# Replacements in an antibody Fv against an Aeromonas YodC family protein

Target, a YodC family protein from Aeromonas (possibly one domain of it): MTYSIGDVVYLNSGGPYMTVTYVDALDNELRCKWFFNDQENQGIYPSAAVSLRPEPKNEPANEAGSVKLWD

Starting Fv, numbered sequentially along each chain: VH: QVQLPESGPRLVKPSETLSLTCSVSGESINTIGRSWTWIRQHPGKGLEWIGNINSWLNTNYSPSLKTRLTISIDTSKNQFYLRLNSATAADTAVYYCARRATGYDEDDDLPGVMDVWGQGTTVTVSS VL: DIVMTQSPLSLPVTPGEPASISCRSSQSLLRPNVPTNLDWYLQKPGQSPQLLIYLVSNRFSGVPDRFSGSGSGTYFTLKISRVEAEDVGVYYCMQSQTNTMTFGQGTKVEIK

All structures and binding outcomes here were predicted computationally, not measured.

## VH Gly103Ile/Gly112Glu

VH Gly103Ile/Gly112Glu scored below the starting design, which remained the current lead. In CDR-H3, the Gly103 backbone had hydrogen-bonded to target Arg31, while Gly112 grazed target Tyr22 and Asp24. The candidate could not be placed reliably, so its contacts are unknown. A glutamate near Asp24 may have been repelled.

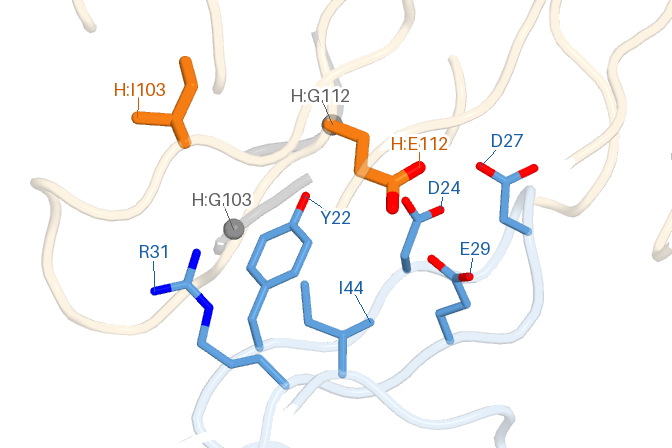
VH Gly103Ile/Gly112Glu is overlaid on the earlier pose near target Tyr22, Asp24 and Arg31, with old side chains gray, new ones orange and target residues blue. Throughout, dashed lines are the polar contacts of just the one model drawn; the text follows the consensus of the predictions, so the two can differ.

## VH Gly33Glu/Arg100His

Predicted binding was reduced by VH Gly33Glu/Arg100His. Gly33 in CDR-H1 had only brushed target Ile44, but Arg100 in CDR-H3 had formed salt bridges with target Asp24 and Asp27 and rested against Leu26. No dependable pose emerged. Histidine, shorter and mostly neutral, probably could not sustain those bridges, although Glu33 may share the blame.

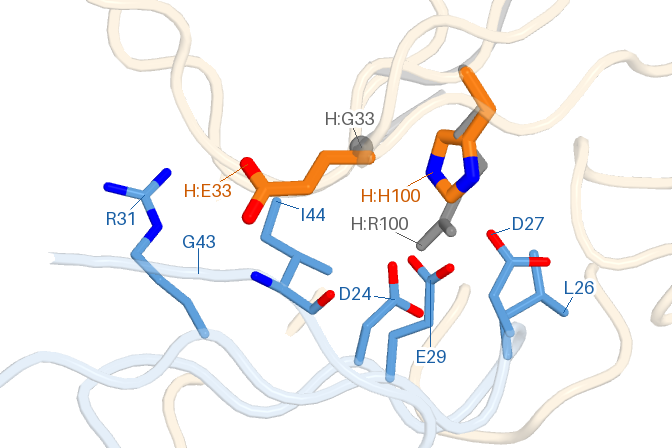
VH Gly33Glu/Arg100His is overlaid on the earlier pose near target Asp24, Asp27 and Ile44.

## VH Ser55Val and VL Met101Ile

VH Ser55Val with VL Met101Ile was inferior by the score. Ser55 in CDR-H2 had no stable contact, whereas Met101 in CDR-L3 had lain against target Leu26. The new pose was uncertain; branched isoleucine may have fitted there less well than flexible methionine.

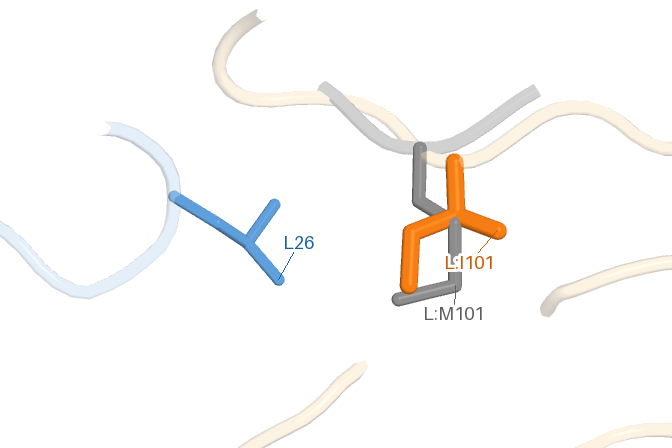
VL Met101Ile is shown beside target Leu26.

## VH Ile32Pro/Asp115Tyr

VH Ile32Pro/Asp115Tyr left predicted binding essentially unchanged and was not kept. Proline in CDR-H1 only skimmed target Ile44, against which Ile32 had nestled, suggesting that this hydrophobic contact was dispensable. Neither residue at CDR-H3 position 115 engaged the target steadily.

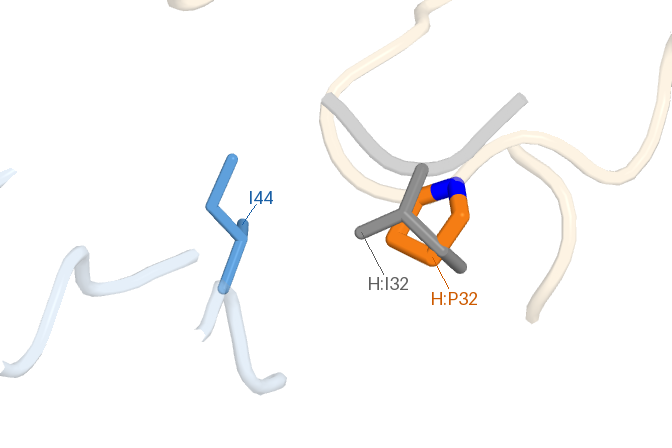
VH Ile32Pro is shown beside target Ile44.

## VH Gly112Pro

VH Gly112Pro scored above the starting design and became the current lead. Where glycine had made glancing contact, proline sat against target Tyr22. VH framework residue Trp49 also reached target Leu26, while VH Leu110 lost its backbone hydrogen bond to target Arg31. Proline plausibly offered the aromatic ring a compact nonpolar surface while stiffening CDR-H3.

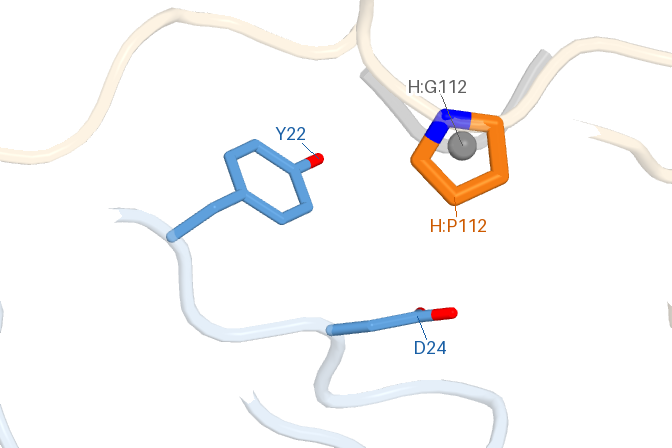
VH Gly112Pro is shown with target Tyr22 and Asp24.

## VH Pro112Leu

The predicted effect of VH Pro112Leu was negative, so proline stayed. Leucine gave up the close fit against target Tyr22 and merely brushed it and the acidic Asp24, Asp27 and Glu29. Hydrophobicity alone seemed insufficient: proline's shape or backbone restraint probably mattered.

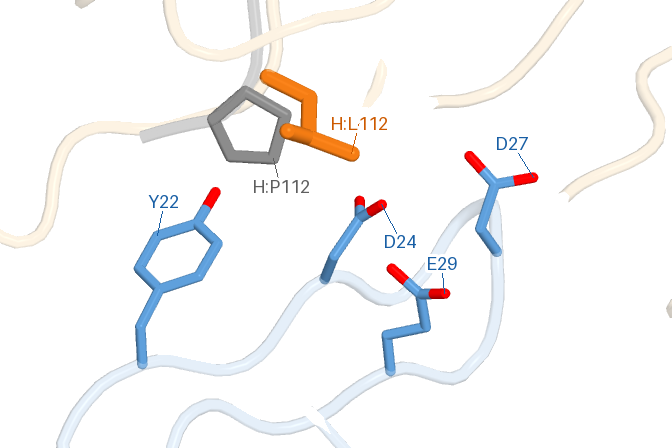
VH Pro112Leu is shown with target Tyr22, Asp24, Asp27 and Glu29.

## VH Asn58Arg/Thr102Phe

VH Asn58Arg/Thr102Phe improved predicted binding, and both replacements entered the current lead. In CDR-H2, Arg58 turned faint contacts with target Asp27 and Asn28 into close ones and hydrogen-bonded to the Leu26 backbone. In CDR-H3, Phe102 lay against target Tyr22, Arg31 and Ile44, where threonine had only grazed Ile44.

VH Leu110 regained its bond to Arg31 and VH Pro112 met target Asp24, though VH Asp108 approached the like-charged target Glu40. Both larger side chains appeared to fill unused space, but their contributions could not be separated.

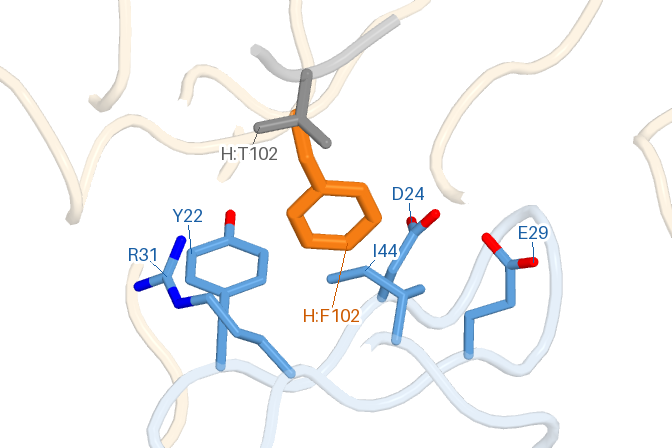
VH Thr102Phe is shown with target Tyr22, Arg31 and Ile44.

## VL Asn37Gln

VL Asn37Gln scored level with the current lead and was set aside. The longer amide in CDR-L1 kept the hydrogen bond to target Tyr22 and also leaned against that residue. VH Asp109 gained contact with target Arg31, and VH Asp108 no longer crowded target Glu40, yet these changes brought no clear predicted benefit.

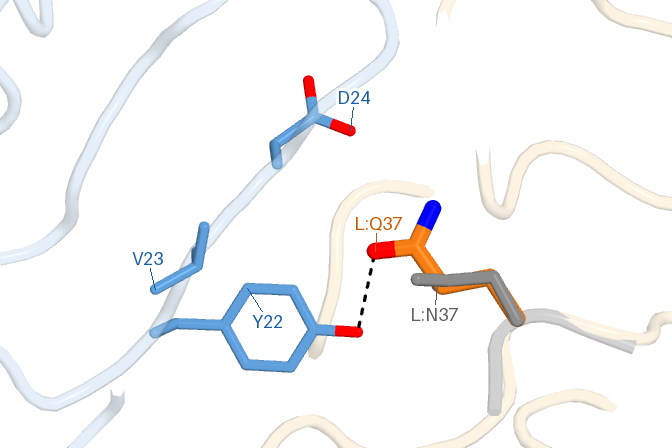
VL Asn37Gln is shown with target Tyr22, Val23 and Asp24.

## VH Ser35Thr/Tyr104Phe

VH Ser35Thr/Tyr104Phe scored below the current lead. Thr35 in CDR-H1 preserved serine's hydrogen bond to target Asp27 and pressed closer to it. In CDR-H3, Tyr104 had rested on target Gln42, whereas phenylalanine only skimmed Arg31. Crowding at Asp27 was possible, but the contacts did not settle the cause.

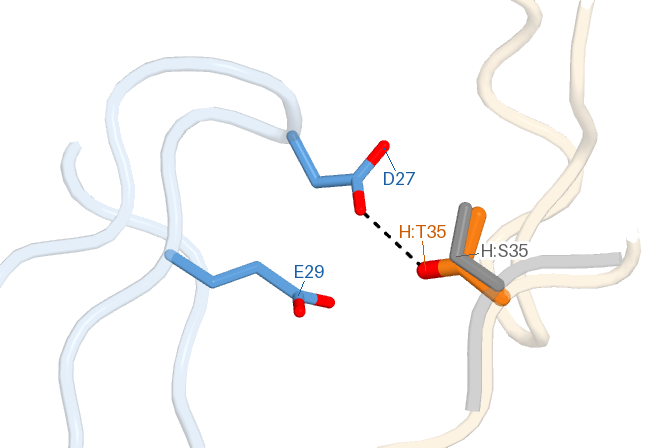
VH Ser35Thr is shown with target Asp27 and Glu29.

## VL Pro35Met/Asn37Gln

VL Pro35Met/Asn37Gln was superior by the score and became the current lead. In CDR-L1, Met35 retained proline's contact with target Ile5 and extended to Tyr22, while Gln37 now hydrogen-bonded to both Tyr22 and Asp24. VL Val34 settled against target Val23, and VL Leu55 against Tyr22. VH Asn54 lost its hydrogen bond to target Glu29, and the close approach of VH Asp108 to target Glu40 disappeared.

Because Gln37 alone had been neutral, the gain probably required Met35, either by itself or by helping to position the glutamine.

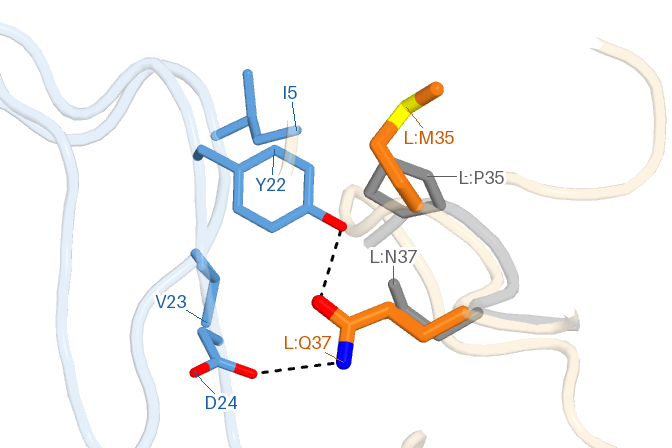
VL Pro35Met/Asn37Gln is shown with target Ile5, Tyr22 and Asp24.

## VH Phe102Leu/Asp109Leu

With VH Phe102Leu/Asp109Leu, predicted binding was reduced. Leu102 still met target Arg31 and Ile44 but no longer Tyr22, and Leu109 lost aspartate's salt bridge to target Lys33 without finding another partner. The contacts from VL Gln37 to target Asp24 and from VL Leu55 to Tyr22 also vanished. Removing the charge opposite Lys33 was a plausible cost, though not an isolated one.

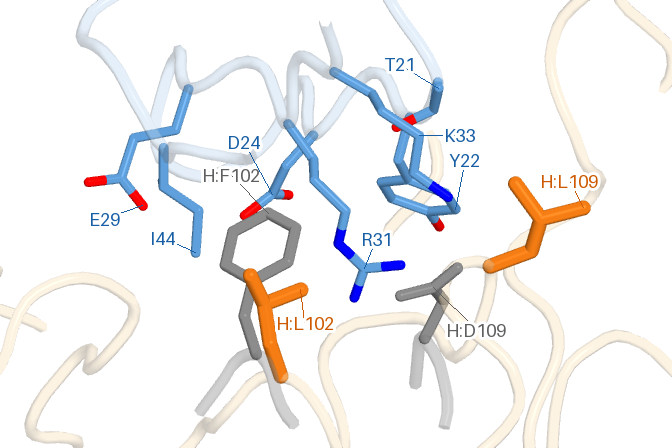
VH Phe102Leu/Asp109Leu is shown with target Tyr22, Arg31, Lys33 and Ile44.

## VH Asn52Arg/Arg100Phe

VH Asn52Arg/Arg100Phe scored far below the current lead. Phe100 forfeited the salt bridges to target Asp24 and Asp27, only brushing Tyr22 and Asp24. Arg52 in CDR-H2 exchanged asparagine's hydrogen bond to Asp27 for a salt bridge to Asp24 and contact with target Leu26.

The pose shifted: VH Arg58 now paired with Asp27, but VH Ser35 lost its bond to that residue and VH Asn60 its bond to the Leu26 backbone. Positive charge supplied from elsewhere apparently could not substitute for the original network.

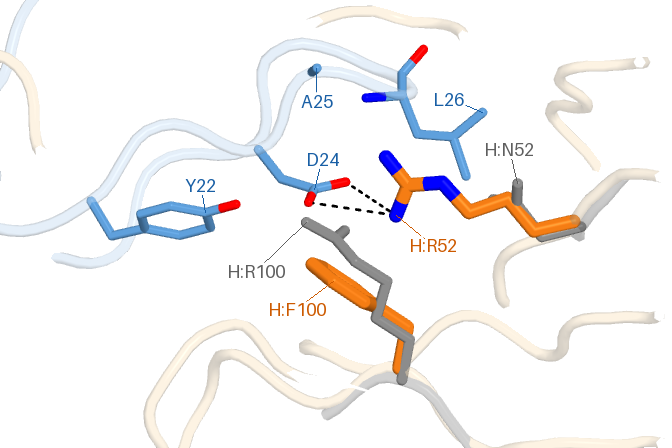
VH Asn52Arg/Arg100Phe is shown near target Tyr22, Asp24 and Leu26, with the old binder overlaid on the new pose.

## VL Thr98Gly

The predicted effect of VL Thr98Gly was neutral, and the current lead stood. This CDR-L3 position hydrogen-bonded to target Leu26 backbone to backbone, an interaction that glycine could make just as threonine had.

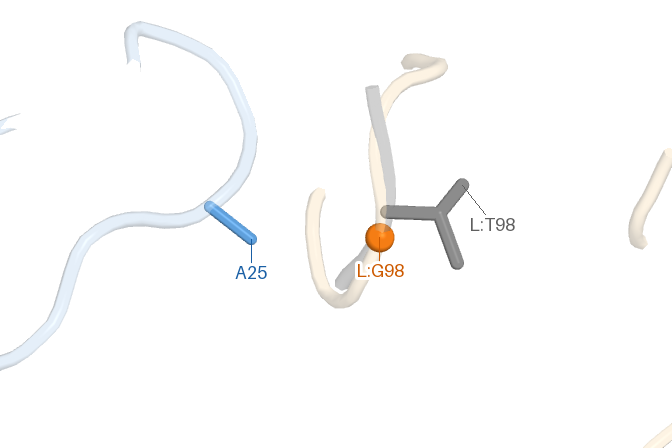
VL Thr98Gly is shown beside target Ala25.

## VH Phe102Thr and VL Asn99Ser

VH Phe102Thr with VL Asn99Ser scored about even with the current lead and was not adopted. Thr102 retained only target Tyr22 among phenylalanine's partners, while Ser99 in CDR-L3 grazed target Ala25 and Leu26 as asparagine had.

VH Gly103 and Leu110 lost their backbone bonds to target Arg31, but VH Asp108 formed a salt bridge with target Lys33 and VH Asn54 recovered target Glu29. These gains may have offset the losses; in this setting, Phe102 was not essential.

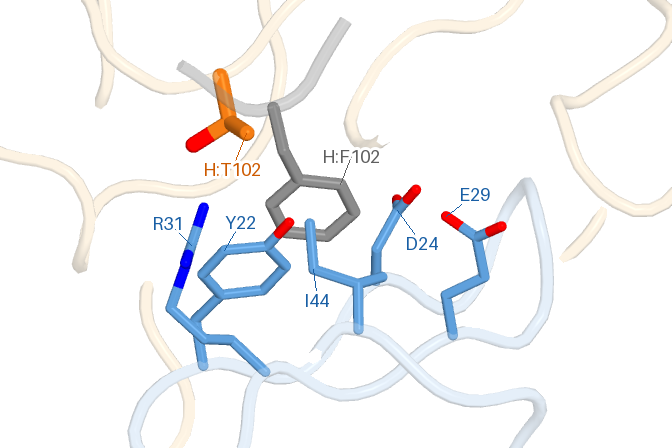
VH Phe102Thr is shown with target Tyr22, Arg31 and Ile44.

## VH Tyr104Thr and VL Thr98Met

VH Tyr104Thr with VL Thr98Met scored above the current lead and took its place. Tyr104 had by then only skimmed target Gln42, and threonine made no lasting contact. Met98 kept the backbone bond to target Leu26. VH Asn54 regained its hydrogen bond to target Glu29, while VH Gly103 lost its bond to target Arg31. The replaced residues' own contacts did not explain the improvement.

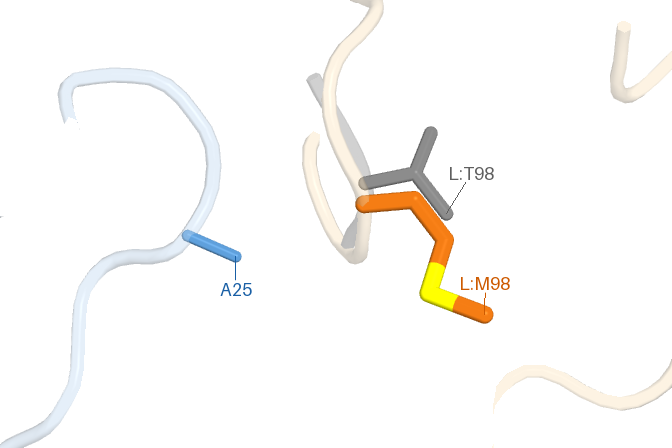
VL Thr98Met is shown beside target Ala25.

## VH Asp109Glu/Pro112Asn

VH Asp109Glu/Pro112Asn was inferior by the score. Glu109 preserved both the backbone bond to target Arg31 and the salt bridge to Lys33. Asn112 gained a hydrogen bond to target Asp24 but abandoned Tyr22, and VH Asn54 lost target Glu29. As with leucine earlier, giving up proline may have been costly, although the longer glutamate could have contributed.

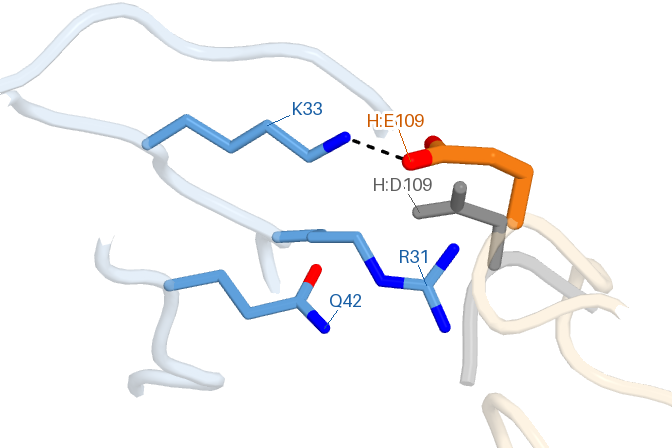
VH Asp109Glu is shown with target Arg31, Lys33 and Gln42.

## VH Arg100Lys and VL Thr100Val

The predicted effect of VH Arg100Lys with VL Thr100Val was negative. Lysine maintained the salt bridges to target Asp24 and Asp27, and valine in CDR-L3 brushed target Leu26 as threonine had. However, VH Asn52 lost its hydrogen bond to Asp27, and VL Gln37 its bond to Asp24. Arginine's broad guanidinium group may have organized these aspartates better than lysine's amine.

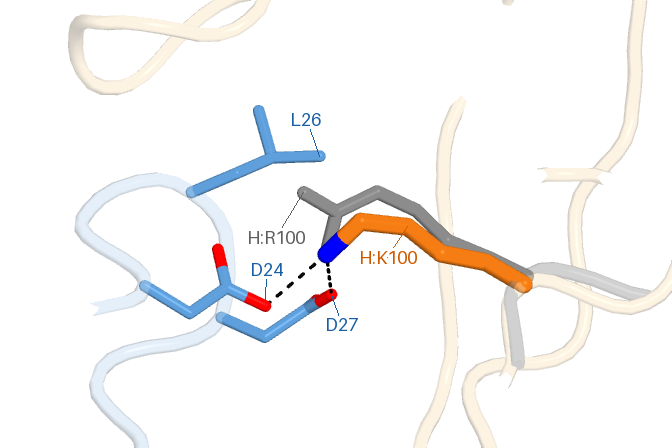
VH Arg100Lys is shown with target Asp24, Leu26 and Asp27.

## VH Asp108Tyr and VL Met35Ile

Predicted binding was reduced by VH Asp108Tyr with VL Met35Ile. Tyr108 in CDR-H3 kept the backbone bond to target Arg31 and added contact with Lys33 and Gln42. Ile35 still met target Ile5 and Tyr22, but VL Gln37 lost target Asp24. That loss was consistent with methionine helping to position Gln37, though losing a negative charge near Lys33 could also have mattered.

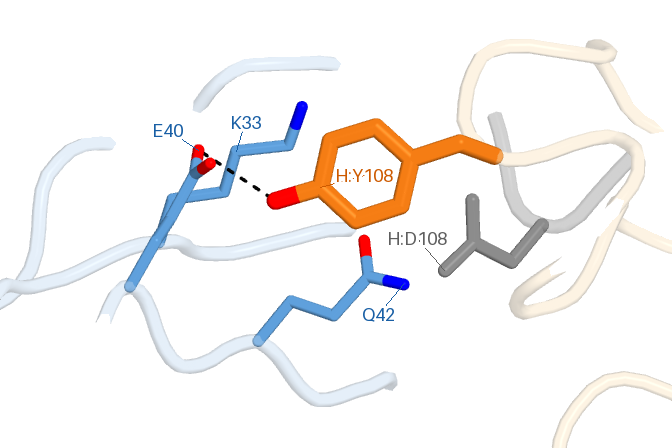
VH Asp108Tyr is shown with target Lys33, Glu40 and Gln42.

## The final design

The best design combined VH Asn58Arg/Thr102Phe/Tyr104Thr/Gly112Pro with VL Pro35Met/Asn37Gln/Thr98Met. It scored far above the start, with a confidently predicted interface.

Final sequence: VH: QVQLPESGPRLVKPSETLSLTCSVSGESINTIGRSWTWIRQHPGKGLEWIGNINSWLRTNYSPSLKTRLTISIDTSKNQFYLRLNSATAADTAVYYCARRAFGTDEDDDLPPVMDVWGQGTTVTVSS VL: DIVMTQSPLSLPVTPGEPASISCRSSQSLLRPNVMTQLDWYLQKPGQSPQLLIYLVSNRFSGVPDRFSGSGSGTYFTLKISRVEAEDVGVYYCMQSQMNTMTFGQGTKVEIK

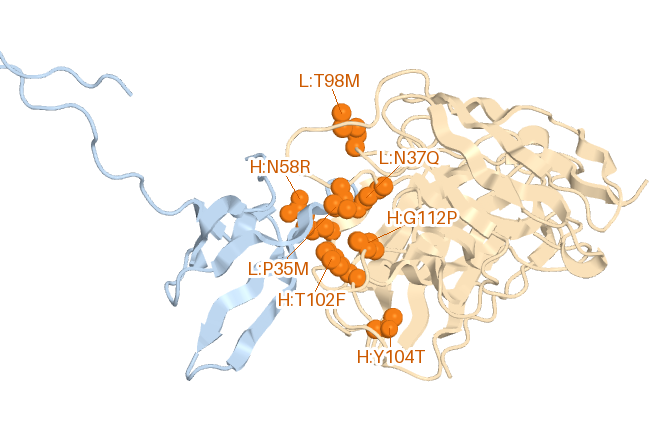
The final complex is shown with the target pale blue, the binder pale orange and the replaced side chains as orange spheres.

## What the predictions favor against this target

At target Asp24 and Asp27, the predictions favored arginine at VH 100, supported by hydrogen-bonding side chains at VH Ser35, VH Asn52 and VL Gln37. Target Leu26 took nonpolar contact from VH Trp49 and VL Met101, and backbone bonds from VH Asn60 and VL 98, where the side chain could vary.

Around target Tyr22, they favored close nonpolar cover: rigid proline at VH 111 and 112, VL Leu55, and flexible methionine at VL 35, which also reached target Ile5. Phenylalanine at VH 102 extended this cover to target Arg31 and Ile44, although threonine was tolerated. The backbone of VH 108 to 110 held Arg31, with the acidic VH Asp109 facing target Lys33.

The predictions argued against replacing VH Arg100, even with lysine, or removing VH Pro112 or Asp109, although most of that evidence came from paired replacements. Extra contacts were not enough in themselves, particularly when the hydrogen bonds around target Asp24 and Asp27 were disturbed.